Designing a minibinder against a DUF1858 domain-containing protein

The starting design is a helical, 94-residue minibinder that sets its fourth and fifth helices against the target, a DUF1858 domain-containing protein. All structures and binding effects described here are computed, and none has been measured.

Target sequence: MKLIKKEDKIGKVLKKFPQTAEIFNEFGLYCVGCMASEYETIEEGAKAHGKKDVEIEELVKKLNLKL

Starting design: SNMSAEEYIALLRAGMSEAEQDAMVESFIEQLGLREIVKKNPRAARFIRQERRASIQILGRIFRKENISDAKAREMVQNNAEAIKARAIEIARQ

In silico complex, binder last:
């Protein structure tokens, strides 16, 4: 069962699972966590950083593995 | 040459073409005094350009979709700019 979905807000994931910060940083999403993260989903932030659907799936998979 | 936070917020709410986003990225580099970092450090330069463009898309979407007050919008754009600059400086030190 996956606890993290691409539709989840980045800030909520970081607050609930602080260890996921490493995975967000690996995918180049480290400035998304400033002020915007409470409003932006994982999918929206990743797309703004040029990530394709396959890369977003990989990101979500890695986030859940880090739990 | 310096764009006010209010002018930037208005452009974010209205939406920007790709060319306008490019111009905004270069204006940011100038306004935040990042010219030397960008010139001397390719990793920091890529980060600044990529992250500023991503921020334009992210903040634009939020401001159009959410009910963000002018005061909150100003705080968000200011904090975002400061965070990008701080991180660029950290990258340049590596």

Binder helix 4 runs past target Y30, H49 and A48 to Y39, with binder R61 and K65 forming salt bridges to target E40 and E44, respectively. Helix 5 lies against target M35 and Y39. Each trial alters the current lead, meaning the best design so far.

Trial 1. Q: Binder A83, in helix 5, only grazes target C31. Is predicted binding gained or reduced with A83N? A: Gained, and the mutation joins the current lead. The asparagine brushes both C31 and C34 in a target loop. Its longer, polar side chain may fit that loop better, though such faint contacts explain little.

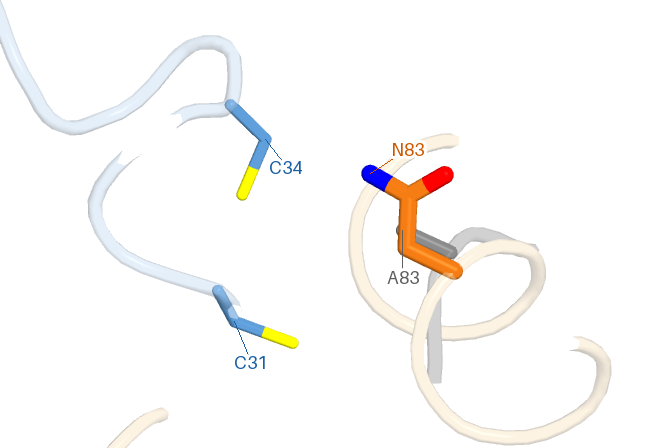
A83N beside target C31 and C34, with the old side chain in gray, the new one in orange and target residues in blue. Here and below, any dashes link polar atoms that lie close in one sampled model; a bond that most other predictions lack is treated as absent in the text.

Trial 2. Q: Binder Q57 in helix 4 rests on target A48, and binder M76 in helix 5 meets target M35 and Y39. Does Q57W with M76L weaken or strengthen the modelled grip? A: Weakens it greatly, so neither is kept. Tryptophan still meets A48, but leucine loses M35 and only skims target A36 and Y39. The shorter, branched leucine may lack the necessary reach, although the effects of the two mutations cannot be separated.

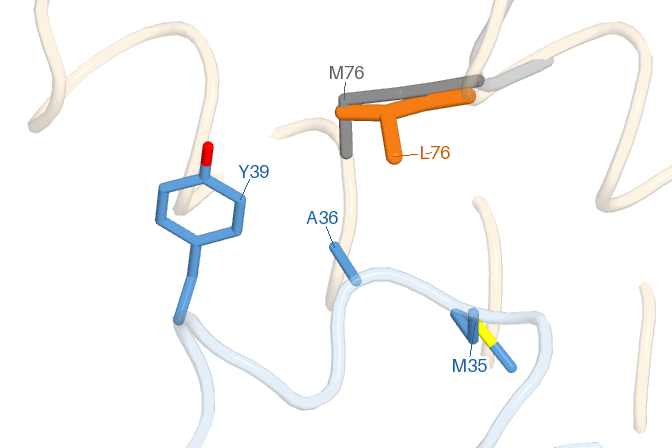
M76L with target M35, A36 and Y39.

Trial 3. Q: Binder R61 in helix 4 forms a salt bridge with target E40 and lies against E44, hydrogen-bonding to its backbone. Binder K72 in helix 5 touches target M35. Tighter or looser predicted binding after R61Y and K72T? A: Much looser, and the pair is dropped. The variant cannot be placed reliably on the target, so its contacts are unknown. Removing positive charge near an acidic patch is a plausible cause, but neither mutation is tested alone.

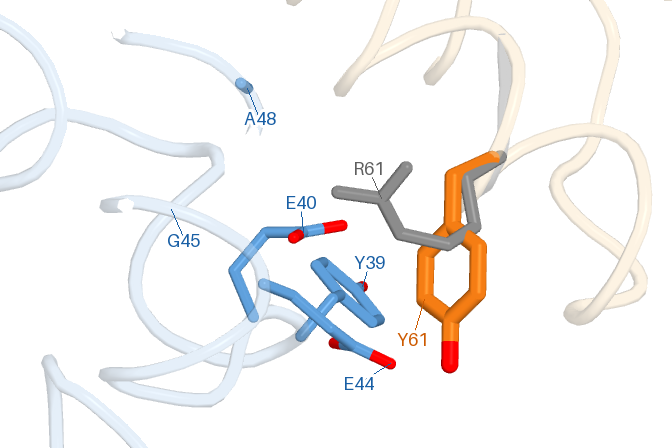
R61Y, with the variant laid onto the earlier design's pose, near target Y39, E40, E44, G45 and A48.

Trial 4. Q: Binder R87, in helix 5, leans on target Y30. Is this binder improved by R87Q? A: It appears not; predicted binding is about the same, and R87 stays. Glutamine also lies against Y30, which suggests that this contact does not depend on a positive charge.

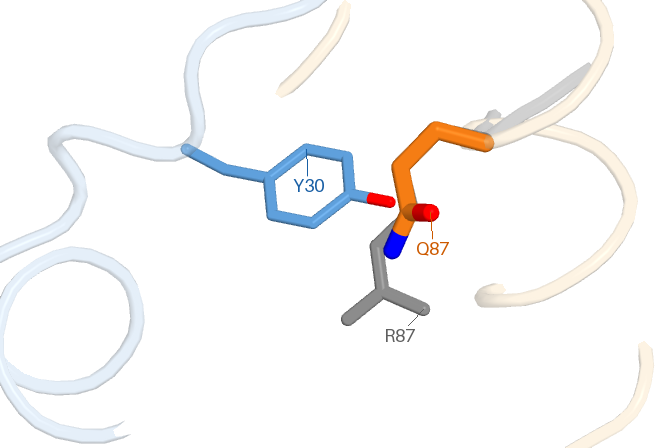
R87Q next to target Y30.

Trial 5. Q: Binder K39, in helix 3, has no lasting contact with the target. Is computed binding gained or reduced with K39R? A: Neither; it is essentially unchanged, and the current lead stands. Arginine also stays off the target. Elsewhere, binder N83 settles against target C34 while binder Q57 leaves target A48. A swap that preserves charge outside the interface probably matters little.

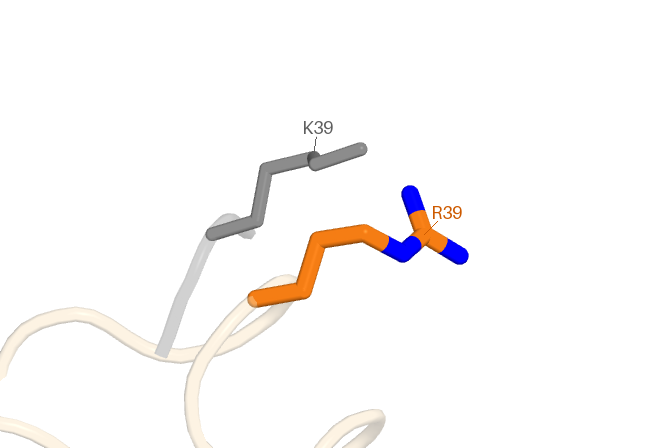
K39R, with no target residue close enough to draw.

Trial 6. Q: Binder N80, in helix 5, makes no consistent contact with the target. Does N80Y weaken or strengthen the predicted grip? A: Strengthens it, and Y80 is carried forward. The tyrosine lies against target C31, C34 and A36. Nearby, binder M76 gains contact with A36, and binder N83 sits more firmly on both cysteines. The large ring likely fills space against this fairly nonpolar surface that asparagine leaves open.

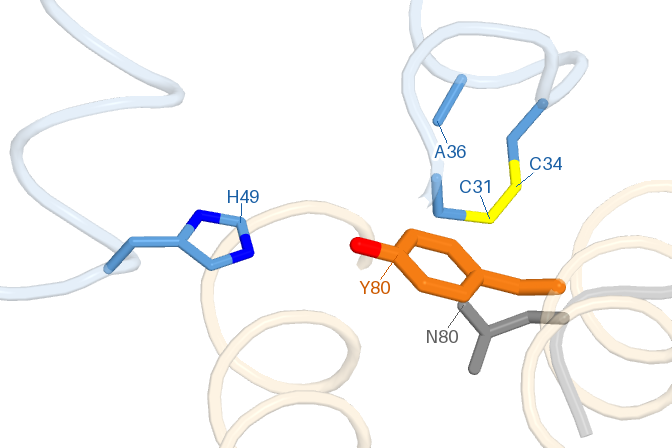
N80Y among target C31, C34, A36 and H49.

Trial 7. Q: In binder helix 4, F47 touches target Y30, while Q50 has no regular partner on the target. Tighter or looser modelled binding after F47L and Q50H? A: Tighter, and both enter the current lead. Leucine keeps the Y30 contact, and histidine just reaches target H49. Binder E51 now lies against Y30 and hydrogen-bonds to the backbone of target Y30 and C31. A smaller residue at 47 may let E51 approach the loop, but the credit belongs to the pair.

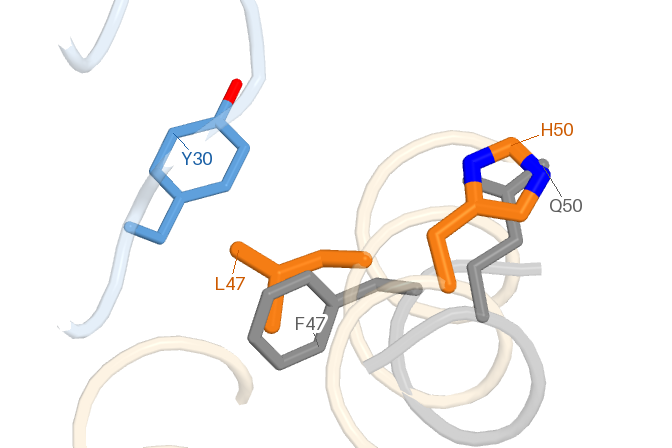
F47L and Q50H with target Y30.

Trial 8. Q: Binder I37 sits in helix 3, outside the interface. Is this binder improved by I37L? A: It appears not; the prediction hardly moves, and I37 is retained. Leucine does not engage the target either, and binder R87 loses its contact with target Y30 at no evident cost. The two similar hydrophobic side chains probably serve the helix equally well.

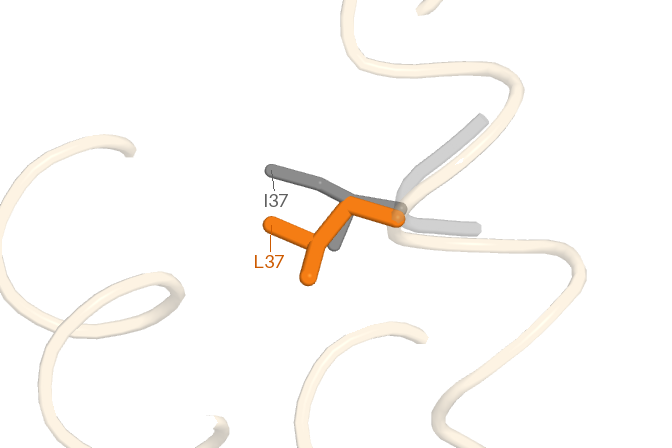
I37L, with no target residue within drawing range.

Trial 9. Q: Binder Y80, in helix 5, now rests against target C31 and A36. Is predicted binding gained or reduced with the reversal Y80N? A: Sharply reduced, so tyrosine stays. Asparagine makes only glancing contact with target C31 and C34. Binder E51 touches C31 but loses its backbone hydrogen bonds, and binder R61 no longer lies against target E44. This supports the idea that the ring fills a gap and helps seat the wider interface.

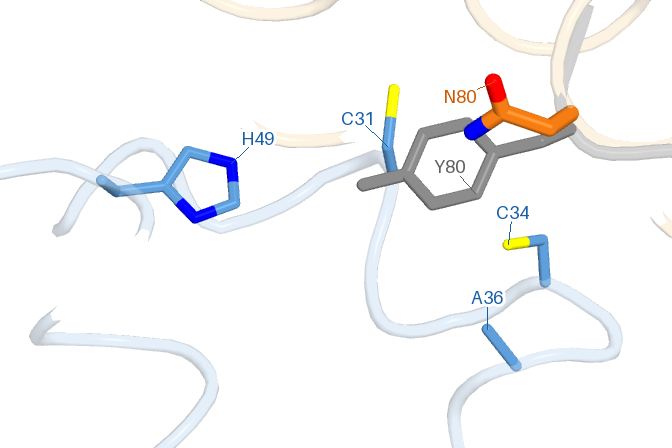
Y80N among target C31, C34, A36 and H49.

Trial 10. Q: Binder E51, in helix 4, sits against target Y30 and H49, hydrogen-bonding to H49 and to the backbone of Y30 and C31. Does E51N weaken or strengthen the computed grip? A: Weakens it severely, and E51 remains. Asparagine loses those bonds and merely brushes target G28, Y30 and H49. Shorter and uncharged, it is probably a poor substitute for a carboxylate that reaches in to accept hydrogen bonds.

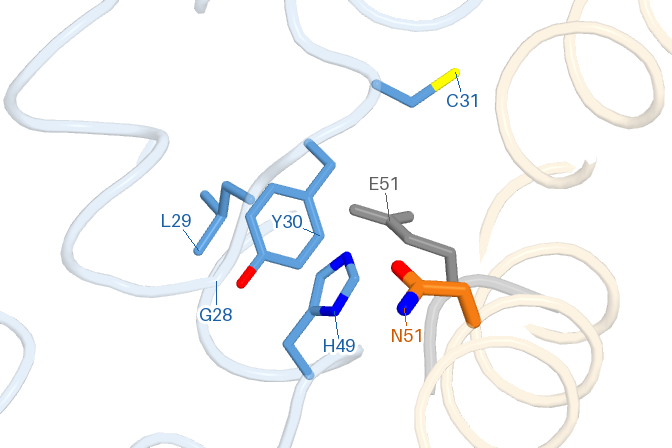
E51N with target G28, L29, Y30, C31 and H49.

Trial 11. Q: Binder N79, in helix 5, touches target M35 and hydrogen-bonds to its backbone. Tighter or looser predicted binding after N79E? A: Neither, really, so the current lead keeps N79. Glutamate preserves both interactions and adds contact with target C34. Meanwhile, binder E51 loses its backbone bonds and its close fit against target H49. The gains and losses may cancel, or those E51 contacts may be partly dispensable.

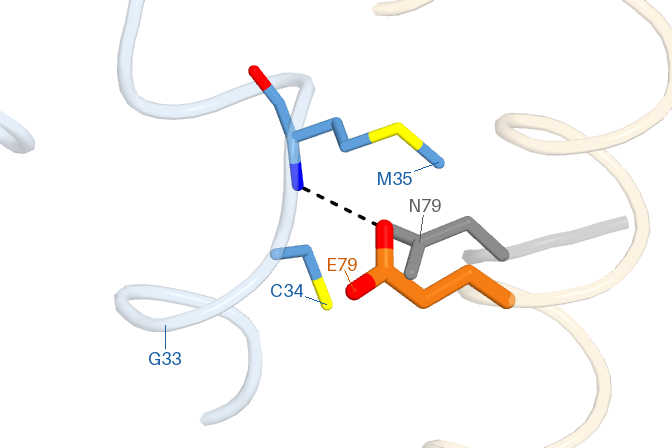
N79E beside target G33, C34 and M35.

Trial 12. Q: Binder M76, in helix 5, nestles among target M35, A36 and Y39. Is this binder improved by M76F? A: It appears not; predicted binding worsens greatly, and the mutation is discarded. Phenylalanine keeps M35 and Y39 but loses A36. The backbone bonds from binder E51 also disappear, as does the salt bridge from binder K65 to target E44. A rigid ring may shift the binder where flexible methionine adapts, and a need for that flexibility would also fit the earlier leucine variant.

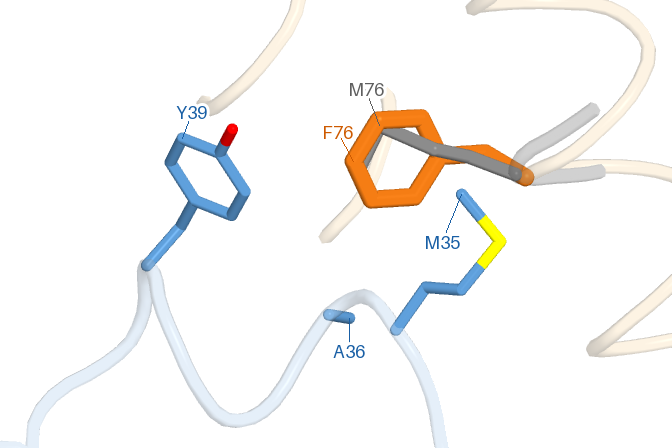
M76F with target M35, A36 and Y39.

Trial 13. Q: Binder N79 still lies against target M35, bonded to its backbone. Is modelled binding gained or reduced with N79F? A: Reduced by a wide margin, leaving the current lead as it is. Phenylalanine contacts target C34 and M35, but its side chain cannot form the hydrogen bond, and binder L47 and E51 lose their hold on target Y30. Since glutamate touches the same residues and is tolerated, the missing bond or the ring's bulk is the likely cause.

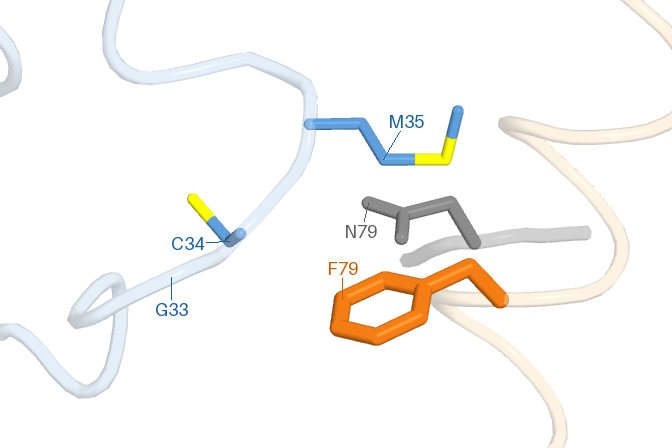
N79F beside target G33, C34 and M35.

Trial 14. Q: Binder E66, in helix 4, lies alongside target Y39. Does E66R weaken or strengthen the expected grip? A: Weakens it, so E66 is kept. Arginine maintains the Y39 contact but brings its positive charge close to target K9. Repulsion between the two probably accounts for the loss.

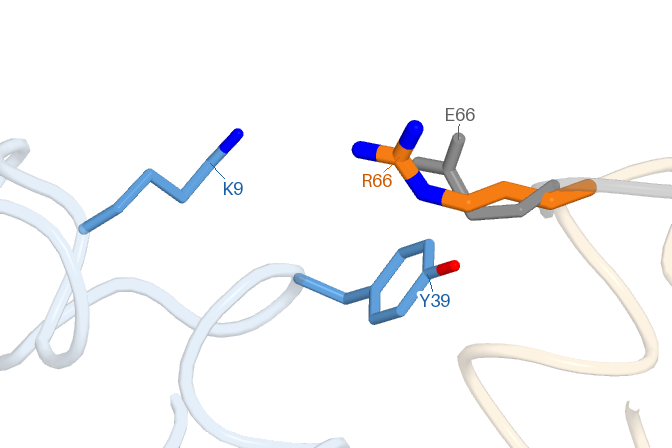
E66R near target K9 and Y39.

Trial 15. Q: Binder E51 links helix 4 to target H49 and the backbone of Y30 and C31. Tighter or looser predicted binding after E51K? A: Far looser, and glutamate stays. Lysine still touches Y30 and H49 and hydrogen-bonds to H49, but its backbone bond goes to target G28 instead. Reach alone therefore seems insufficient. Taken with E51N, this suggests that the site prefers a negatively charged hydrogen-bond acceptor.

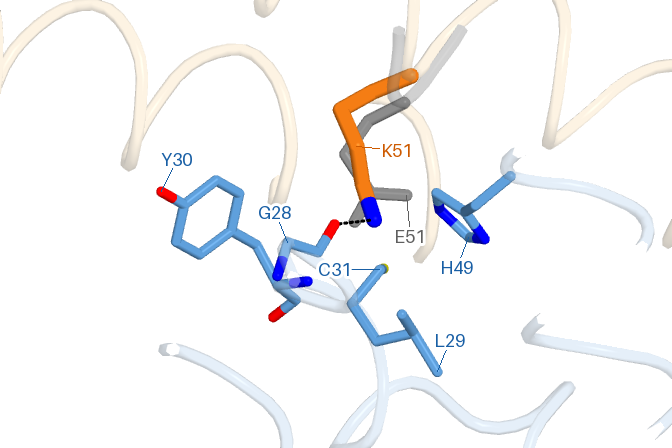
E51K with target G28, L29, Y30, C31 and H49.

Trial 16. Q: Binder N79 ties helix 5 to the backbone of target M35. Is this binder improved by N79S? A: It appears not; computed binding is much worse, and serine is not adopted. It only skims target C34 and M35, without the hydrogen bond. Binder E51 loses the same contacts as in the tolerated N79E variant, so the likelier explanation is that serine is too short to hold M35.

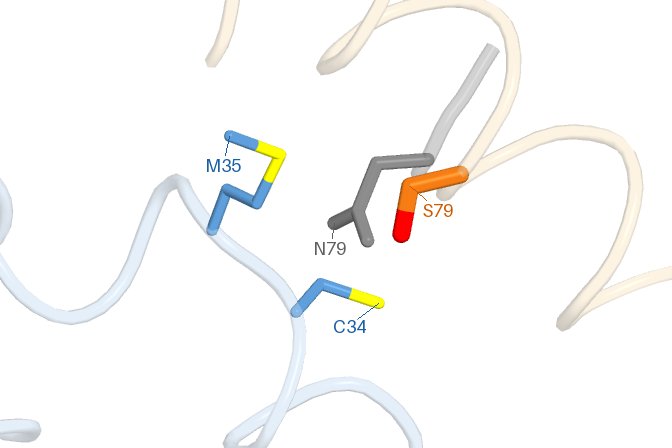
N79S beside target C34 and M35.

Trial 17. Q: Binder Y8 in helix 1 and F28 in helix 2 make no sustained contact with the target. Is predicted binding gained or reduced with Y8T and F28L together? A: Reduced, and both are left out. Neither new residue engages the target, though binder E51 loses its bonds to the target backbone. The contacts do not clearly explain the result. Replacing the aromatic side chains may disturb the binder's own fold, through either mutation or both.

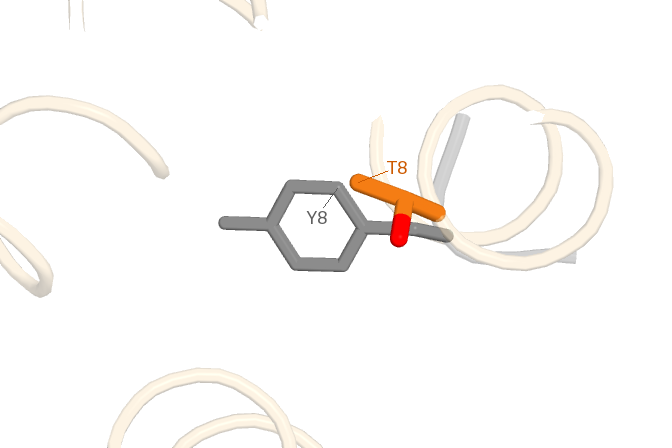
Y8T, with no target residue near enough to show.

The best design overall is the one from trial 7, carrying F47L, Q50H, N80Y and A83N. It is predicted to bind far better than the starting design, and its interface is modelled with confidence.

Final design: SNMSAEEYIALLRAGMSEAEQDAMVESFIEQLGLREIVKKNPRAARLIRHERRASIQILGRIFRKENISDAKAREMVQNYAENIKARAIEIARQ

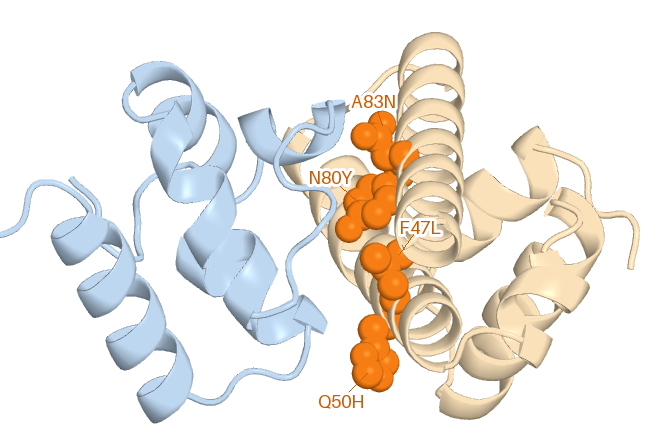
The whole final complex, with the target in pale blue, the binder in pale orange and side chains that differ from the start as orange spheres.

The predictions favor a binder that fits closely along the target's stretch from Y30 to A36 while also holding H49. On the binder, that means glutamate at 51 to reach H49 and the loop backbone, flexible methionine at 76 against M35, A36 and Y39, and a large ring such as tyrosine at 80 over C31 and A36. Binder position 79 does best with a polar side chain long enough to hydrogen-bond to the M35 backbone, either asparagine or glutamate. Asparagine is preferred to alanine at 83, and L47 and H50 are favored as a pair. Binder R61 and K65 complement the target's acidic patch, both forming salt bridges with E44 in the final model.

The predictions disfavor asparagine or lysine at binder position 51, phenylalanine at 76 or 79, serine at 79, asparagine at 80, and a positive charge at 66 near target K9. Conservative swaps in helix 3 and glutamine at 87 make little computed difference, but replacing the aromatic residues at 8 and 28 together lowers predicted binding even though both lie outside the interface.